# Mutating a minibinder against a PKD domain-containing protein

A methionine directly after two consecutive prolines marked this site, where a short loop met a surface of strands. The target was a PKD domain-containing protein from unclassified Acidobacteriota, and the binder was a 78-residue minibinder.

Target sequence: MTQSRGLRCTRAAAAAAIVSLGFAVDAQQPDARKPSVSLRATPPMGFSPLRVRTTVDIRDGSDDFADFYCPTIEWDWGDGTISENSGDCNPYEAGKSSIQRRFTAEHTYRMGGSYRVVFRMKQKSKLVGSATASVQVRSGAGEGFGR

Starting binder: MVDYIMMLLSQMDEFKEFYEKNKDTIYEKLSKYDNDIEGLLKVLRELLRKYSEYDEEEINDMIESMRQMLEAYLAENQ

Predicted complex (target, then binder):
Amino acid sequence: MTQSRGLRCTRAAAAAAIVSLGFAVDAQQPDARKPSVSLRATPPMGFSPLRVRTTVDIRDGSDDFADFYCPTIEWDWGDGTISENSGDCNPYEAGKSSIQRRFTAEHTYRMGGSYRVVFRMKQKSKLVGSATASVQVRSGAGEGFGR
Amino acid sequence: MVDYIMMLLSQMDEFKEFYEKNKDTIYEKLSKYDNDIEGLLKVLRELLRKYSEYDEEEINDMIESMRQMLEAYLAENQ
């Protein structure tokens, strides 16, 4: 437990390489201006067929974060289906453009299972943000099967 | 039935912080309605309205899903 604020033996090797390169240690930190991405599924559990509404919230960070401006968005529902939308927006202008901070989509799970929903934001096919949520679906009495 | 509801709430990621912060209050409010599904759902709806960011449509969907699960639980455990 009191090991080591003095792992100085690795300092000689790592510090020399790191200091001489300047940026090898200080890779661009996640910018405090990069917004966070969260996803929720409502309801997160129930009987099939289960209609789920997903809500993505983009919080904090810069209102004009370029990578999040007018993205292609994708929901991978975890059951073999994917939903995708692209925006049609005015050209980006730093300091003037605003990012969309809420996305929603609906999906119906027709079979029981444990599903992982993945939301992806893409700029020109490059992944720039993502979030996940879980949905637990029991085989439903409404489909003629119970318990 | 109250114990089943508490277990379901504890396993929902979206409610985890709500549950951990309020579980004694939730338990006390629900314990008055043993096996009274509609009473339990009324309390849950009130709590969701007061303590969550869900809109009314989301709350309705959650409540309907919970009703189905409670009805199935009651049928199994009569």

All structures and binding outcomes here were computed, and none was measured. At the start, the binder's fourth helix lay along target T42, P43, M45 and F47, while binder loops reached target R40, P44, M45 and R59. Each mutant was made from, and compared with, the best design so far, called the parent.

## M12I

Binder M12, in a loop, rested against target P44 and M45. For the M12I mutant, binding to the target probably improved. I12 kept the M45 contact, and binder M69 gained one with target R138. The shorter, branched side chain may have supplied a hydrophobic surface with less flexibility to lose. M12I was carried forward.

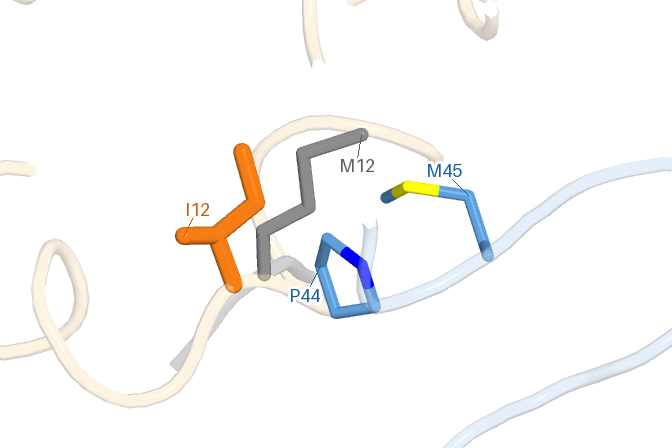
M12I beside target P44 and M45, with the old side chain gray, the new one orange and target residues blue. In every panel, a dashed line is a polar contact in that particular model; the description keeps to bonds found in a majority of the models.

## E53D

Binder E53, also in a loop, formed a salt bridge with target R59. Against the parent, E53D was predicted to leave binding about the same. The shorter aspartate only grazed target R40 and R59, suggesting that the bridge had contributed little. The parent stayed.

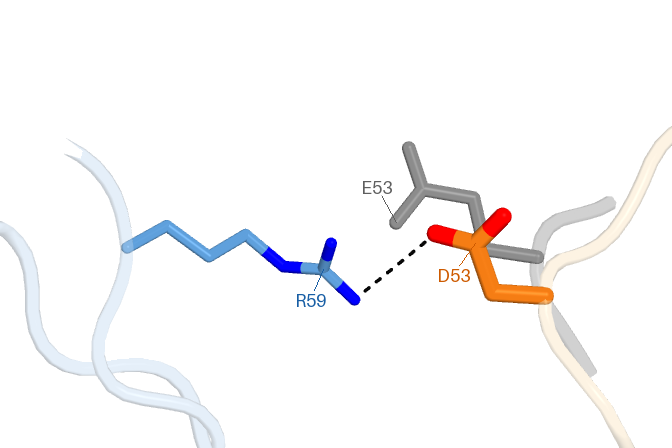
E53D beside target R59.

## D61I

Binder D61, on the fourth helix, made a salt bridge with target R53. On this prediction, D61I made binding stronger. I61 settled against target T42 and P43. Binder Q11 gained contact with target Q136 and binder Y54 hydrogen-bonded to the backbone of target A41, while binder M62 left T42. Nonpolar packing apparently suited this spot better than a charge pair. D61I was kept.

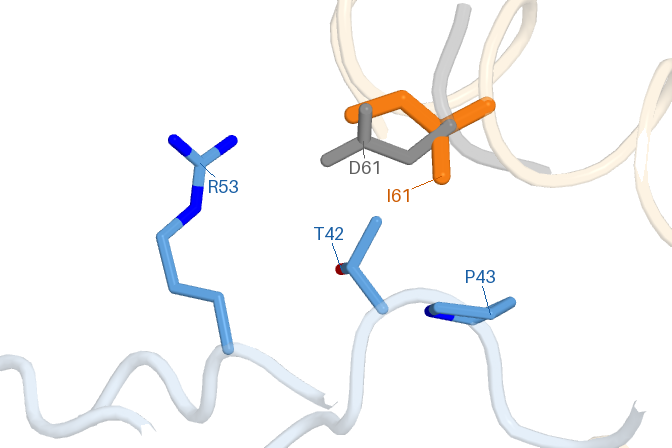
D61I with target T42, P43 and R53.

## E53W+M69T

Binder E53 paired with target R59, while M69, on the fourth helix, lay across target M45, G46, F47 and R138. For this mutant, binding probably deteriorated sharply. No reliable bound arrangement emerged, and the parent stayed. Threonine may have been too short and polar to replace methionine, although the effects of the two mutations were not separated.

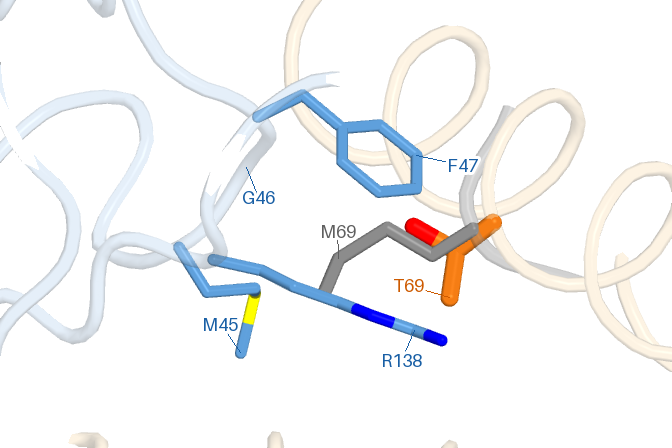
M69T, overlaid on the parent's pose, with target M45, G46, F47 and R138.

## Q11K

Binder Q11, on the first helix, touched target Q136. Against the parent, Q11K was predicted to give a poorer binder. Lysine still touched Q136, but binder Y4 lost a hydrogen bond to target R138. That indirect loss may have mattered, since the local contact offered no explanation. The mutant was set aside.

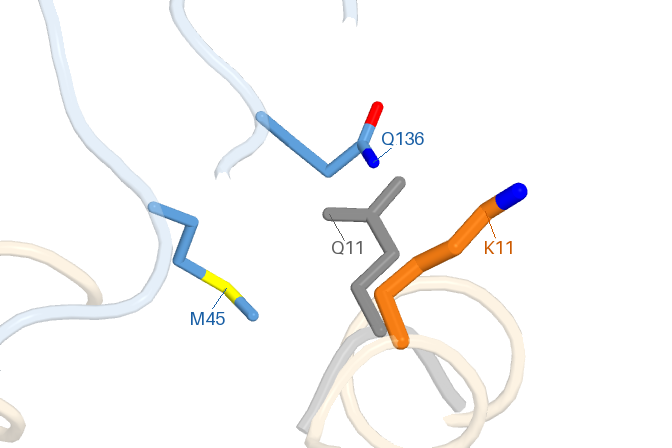
Q11K near target M45 and Q136.

## Q11M+D13R

Binder Q11 met target Q136, and the binder's loop residue D13 touched target A133 and hydrogen-bonded to the backbone of S134. On this prediction, Q11M+D13R made binding much weaker. The mutant could not be placed on the target with confidence and was dropped. Replacing a small hydrogen-bond acceptor with a long cation was a plausible cause, but Q11M could also have contributed.

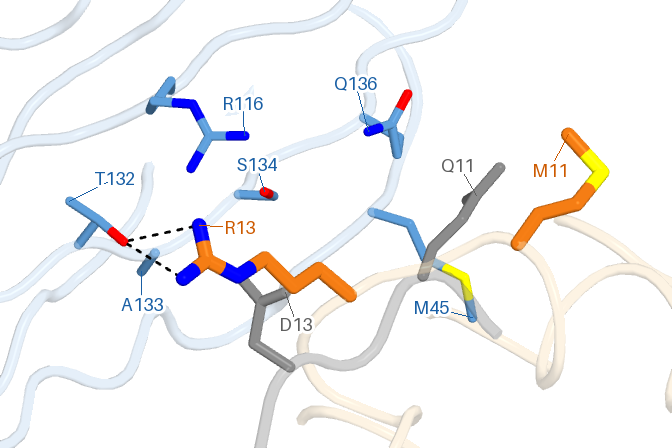
Q11M+D13R with target M45, R116, T132, A133, S134 and Q136.

## Y54Q+M62W

Binder Y54, in a loop, leaned on target R40 and hydrogen-bonded to the A41 backbone. Binder M62, on the fourth helix, covered target P43 and P44. For the double mutant, binding probably deteriorated greatly, so the parent stayed.

Q54 only brushed target R40 and T42, and W62 kept just P44. Binder E58 lost its hydrogen bond to target T42, binder Q68 left target F47, and the contacts of binder D13 and E53 shifted. Loss of the tyrosine, crowding by tryptophan, or both may have disturbed the fit.

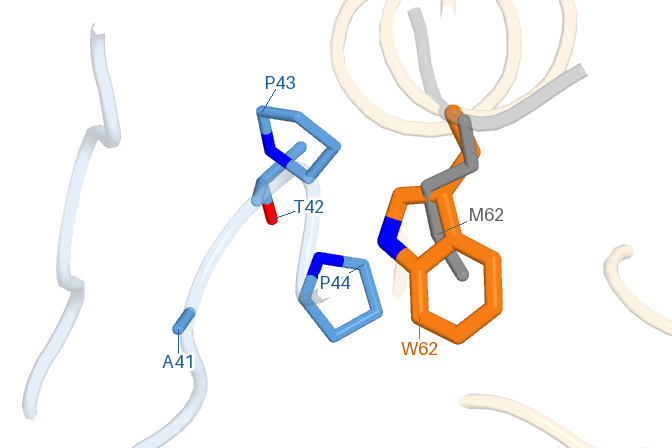
M62W with target A41, T42, P43 and P44.

## Q11K+E14S

Binder Q11 contacted target Q136, while the binder's loop residue E14 scarcely reached target R40. Against the parent, Q11K+E14S was predicted to give a better binder. K11 retained Q136, S14 had no lasting target contact, and binder E58 lost its hydrogen bond to target T42.

Because Q11K alone had fared worse in the same parent, E14S evidently made the difference, at least alongside lysine. The contacts did not show why. Both mutations were carried forward.

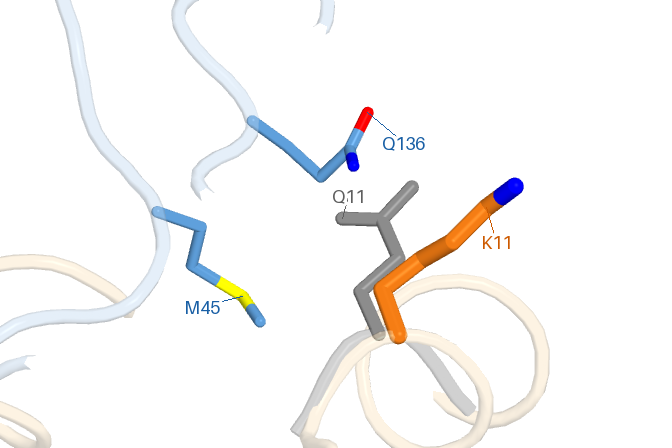
Q11K in the double mutant, near target M45 and Q136.

## E53I

Binder E53 still formed its salt bridge with target R59. On this prediction, E53I made binding essentially no different. I53 and binder E58 both picked up packing against target R40, while binder I12 lost a contact with target P44 that it had made in the parent. The bridge again seemed dispensable, and the parent stayed.

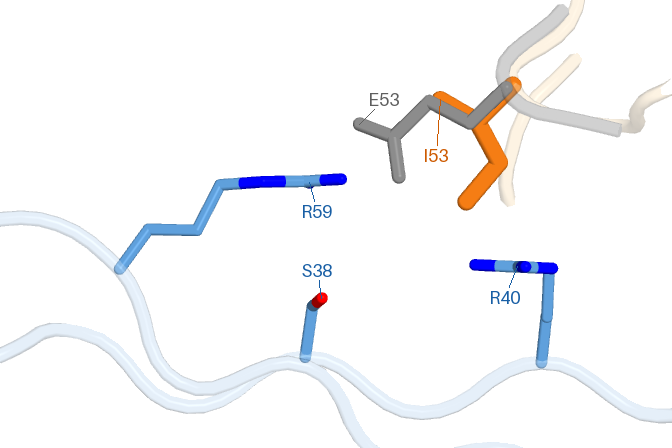
E53I with target S38, R40 and R59.

## E57D+M69K

On the binder's fourth helix, E57 formed a salt bridge with target R53, and M69 covered target M45, G46 and F47. For this mutant, binding probably deteriorated severely. No dependable complex was obtained, and the pair was discarded. Placing a charge against a hydrophobic patch was likely costly, though shortening the acid at binder position 57 may have shared the blame.

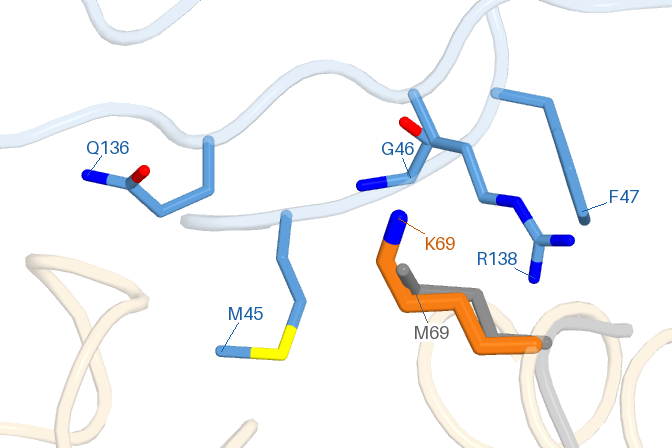
M69K, overlaid on the parent's pose, with target M45, G46, F47, Q136 and R138.

## K16S

Binder K16, on the second helix, had no persistent contact with the target. Against the parent, K16S was predicted to leave binding much as it was. Serine made no such contact either, consistent with a position outside the interface. The parent kept K16.

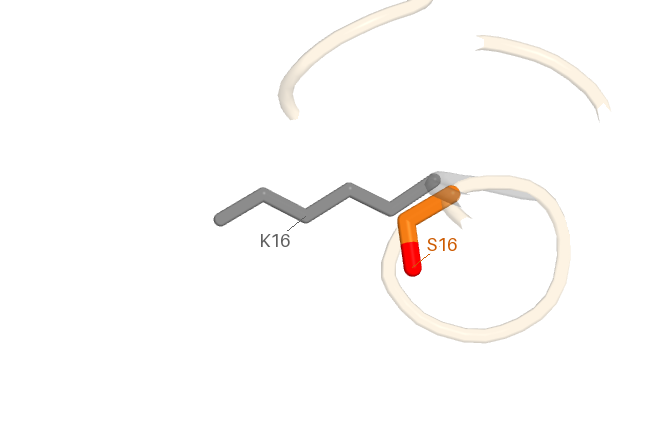
K16S, with no target residue close enough to be drawn.

## K11S

Binder K11 lay against target Q136. On this prediction, K11S made binding far weaker. S11 touched target P44 instead. Binder I12 lost target P44 and M45, and binder D13 lost target A133, while binder Y4, L8 and Y54 found new contacts. A long side chain at position 11 may have helped hold the first helix and following loop in register. K11 stayed.

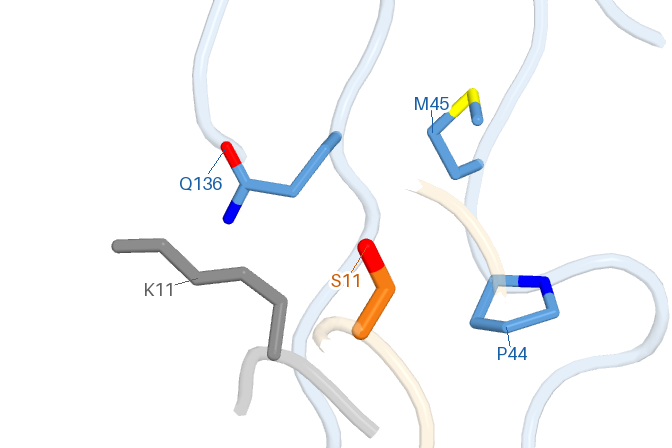
K11S with target P44, M45 and Q136.

## M62T

Binder M62 spanned target P43 and P44. For the M62T mutant, binding to the target probably improved. T62 touched only P44, so added contacts did not explain the gain. A compact residue may have let the helix sit more comfortably over the rigid prolines, a reading compatible with the earlier tryptophan-containing mutant. M62T joined the parent.

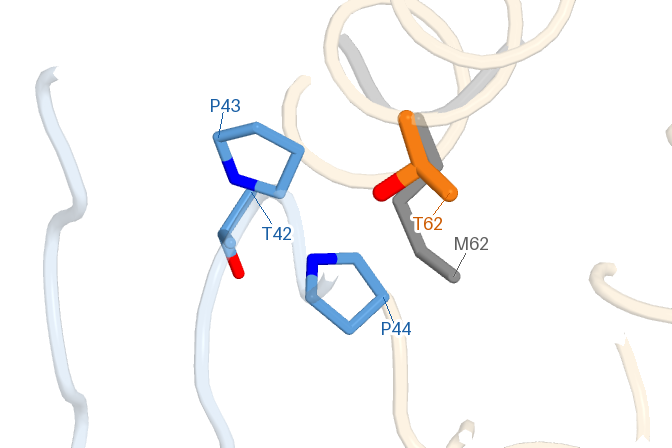
M62T with target T42, P43 and P44.

## Q68R

Binder Q68, on the fourth helix, rested on target F47. Against the parent, Q68R was predicted to give a comparable binder. Arginine met the same ring, suggesting that either side chain offered enough packing surface regardless of charge. The mutation was not kept.

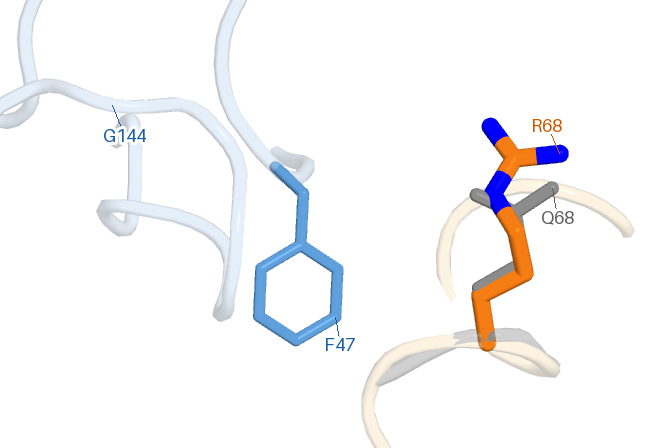
Q68R near target F47 and G144.

## M66L

Binder M66, on the same helix, contacted target M45. On this prediction, M66L made no appreciable difference to binding. Leucine preserved the contact, as might be expected of a hydrophobic residue of similar size. The parent kept M66.

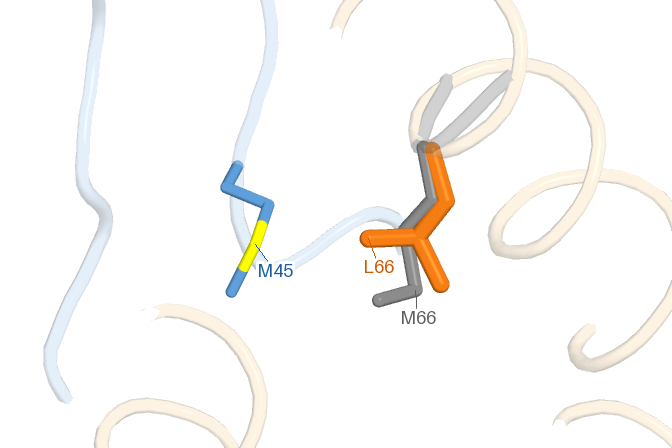
M66L beside target M45.

## S14W

In this parent, binder S14 made only glancing contact with target R40. For the S14W mutant, binding probably deteriorated. Tryptophan found no stable partner on the target, and binder Y54 lost its packing against target A41. Its bulk may have disturbed the loop while adding nothing to the interface. S14 stayed.

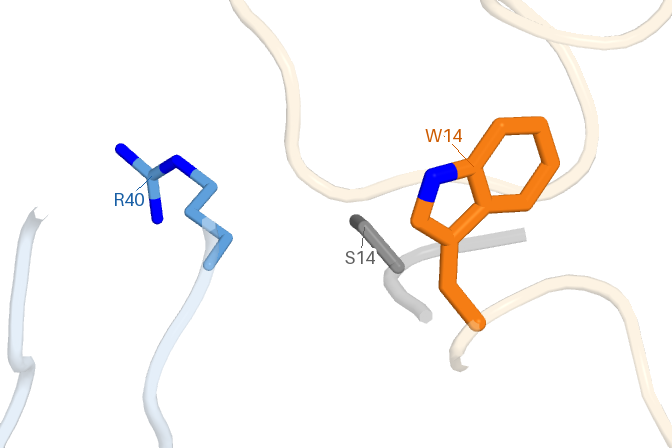
S14W near target R40.

## D13E

Binder D13 touched target A133 and hydrogen-bonded to both the backbone and side chain of target S134. Against the parent, D13E was predicted to leave binding roughly unchanged. E13 lay against target T132 and A133 without those bonds. Binder E53 gained a hydrogen bond to target S38 and binder Y54 reached target T42, perhaps compensating. D13 was retained.

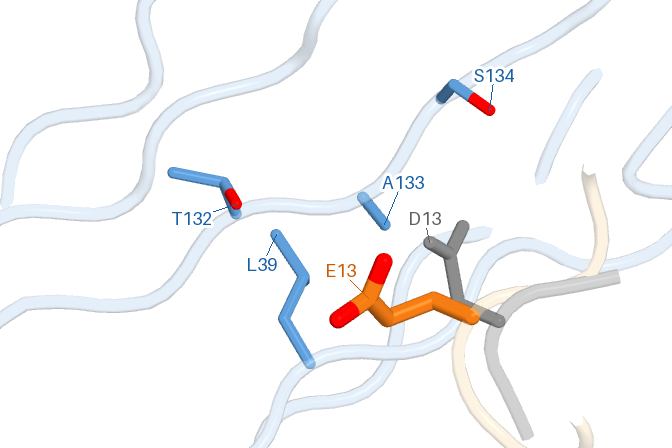
D13E with target L39, T132, A133 and S134.

## E53V

Binder E53 now lay against target R40 and formed a salt bridge with it, but also sat near the like charge of target D57. On this prediction, E53V left binding about the same. Valine kept the R40 packing, and binder Y54 lost packing against target A41. Removing an attraction and a repulsion together may have had little net effect. The parent stayed.

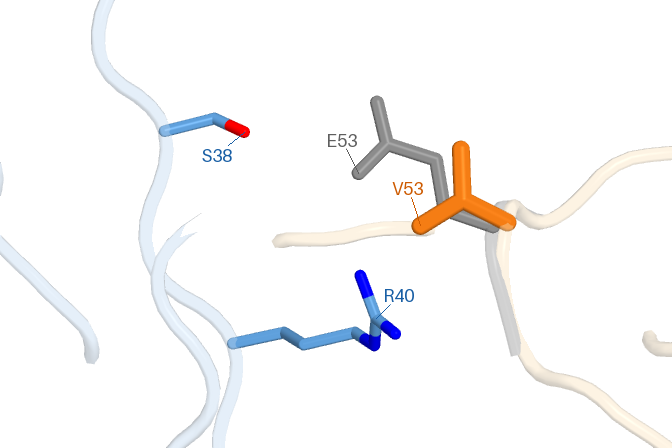
E53V with target S38 and R40.

## Q11K+M12I+E14S+D61I+M62T

The best design overall carried these five mutations. It was predicted to bind far better than the start, with a confidently modelled interface.

Final binder: MVDYIMMLLSKIDSFKEFYEKNKDTIYEKLSKYDNDIEGLLKVLRELLRKYSEYDEEEINITIESMRQMLEAYLAENQ

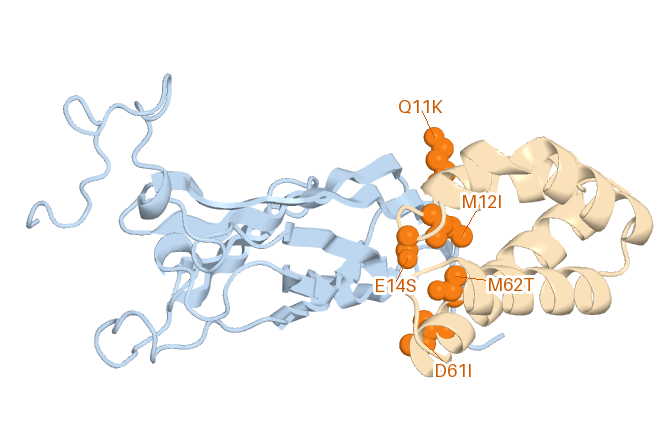
The whole final complex, with the target pale blue, the binder pale orange and the side chains that differ from the start as orange spheres.

## What the target wanted from a binder

The predictions favored largely nonpolar packing along target T42 to F47. Branched side chains suited the prolines and their neighbors: binder I61 on T42 and P43, T62 on P44, and I12 on P44 and M45. Methionine or leucine served at binder position 66, and glutamine or arginine at 68. Binder M69 covered target M45 to F47, and binder S65, never varied, hydrogen-bonded to the M45 backbone.

Around this core, the favored binder had a long side chain at position 11 against target Q136, with lysine preferred only alongside a small serine at 14. It kept an acid at 13 beside target A133 and tyrosine at 54 against target R40 and A41. Binder E57, E58 and E76 paired with target R53, R40 and R138, respectively, although those bridges were not tested individually. Other salt bridges seemed expendable: binder position 53 tolerated aspartate, isoleucine and valine, and position 61 did better without its charge.

The predictions argued against serine at binder position 11 and tryptophan at 14. On the less direct evidence of double mutants, they also discouraged a polar or charged residue at 69, arginine at 13, and removing the tyrosine at 54 while adding bulk at 62.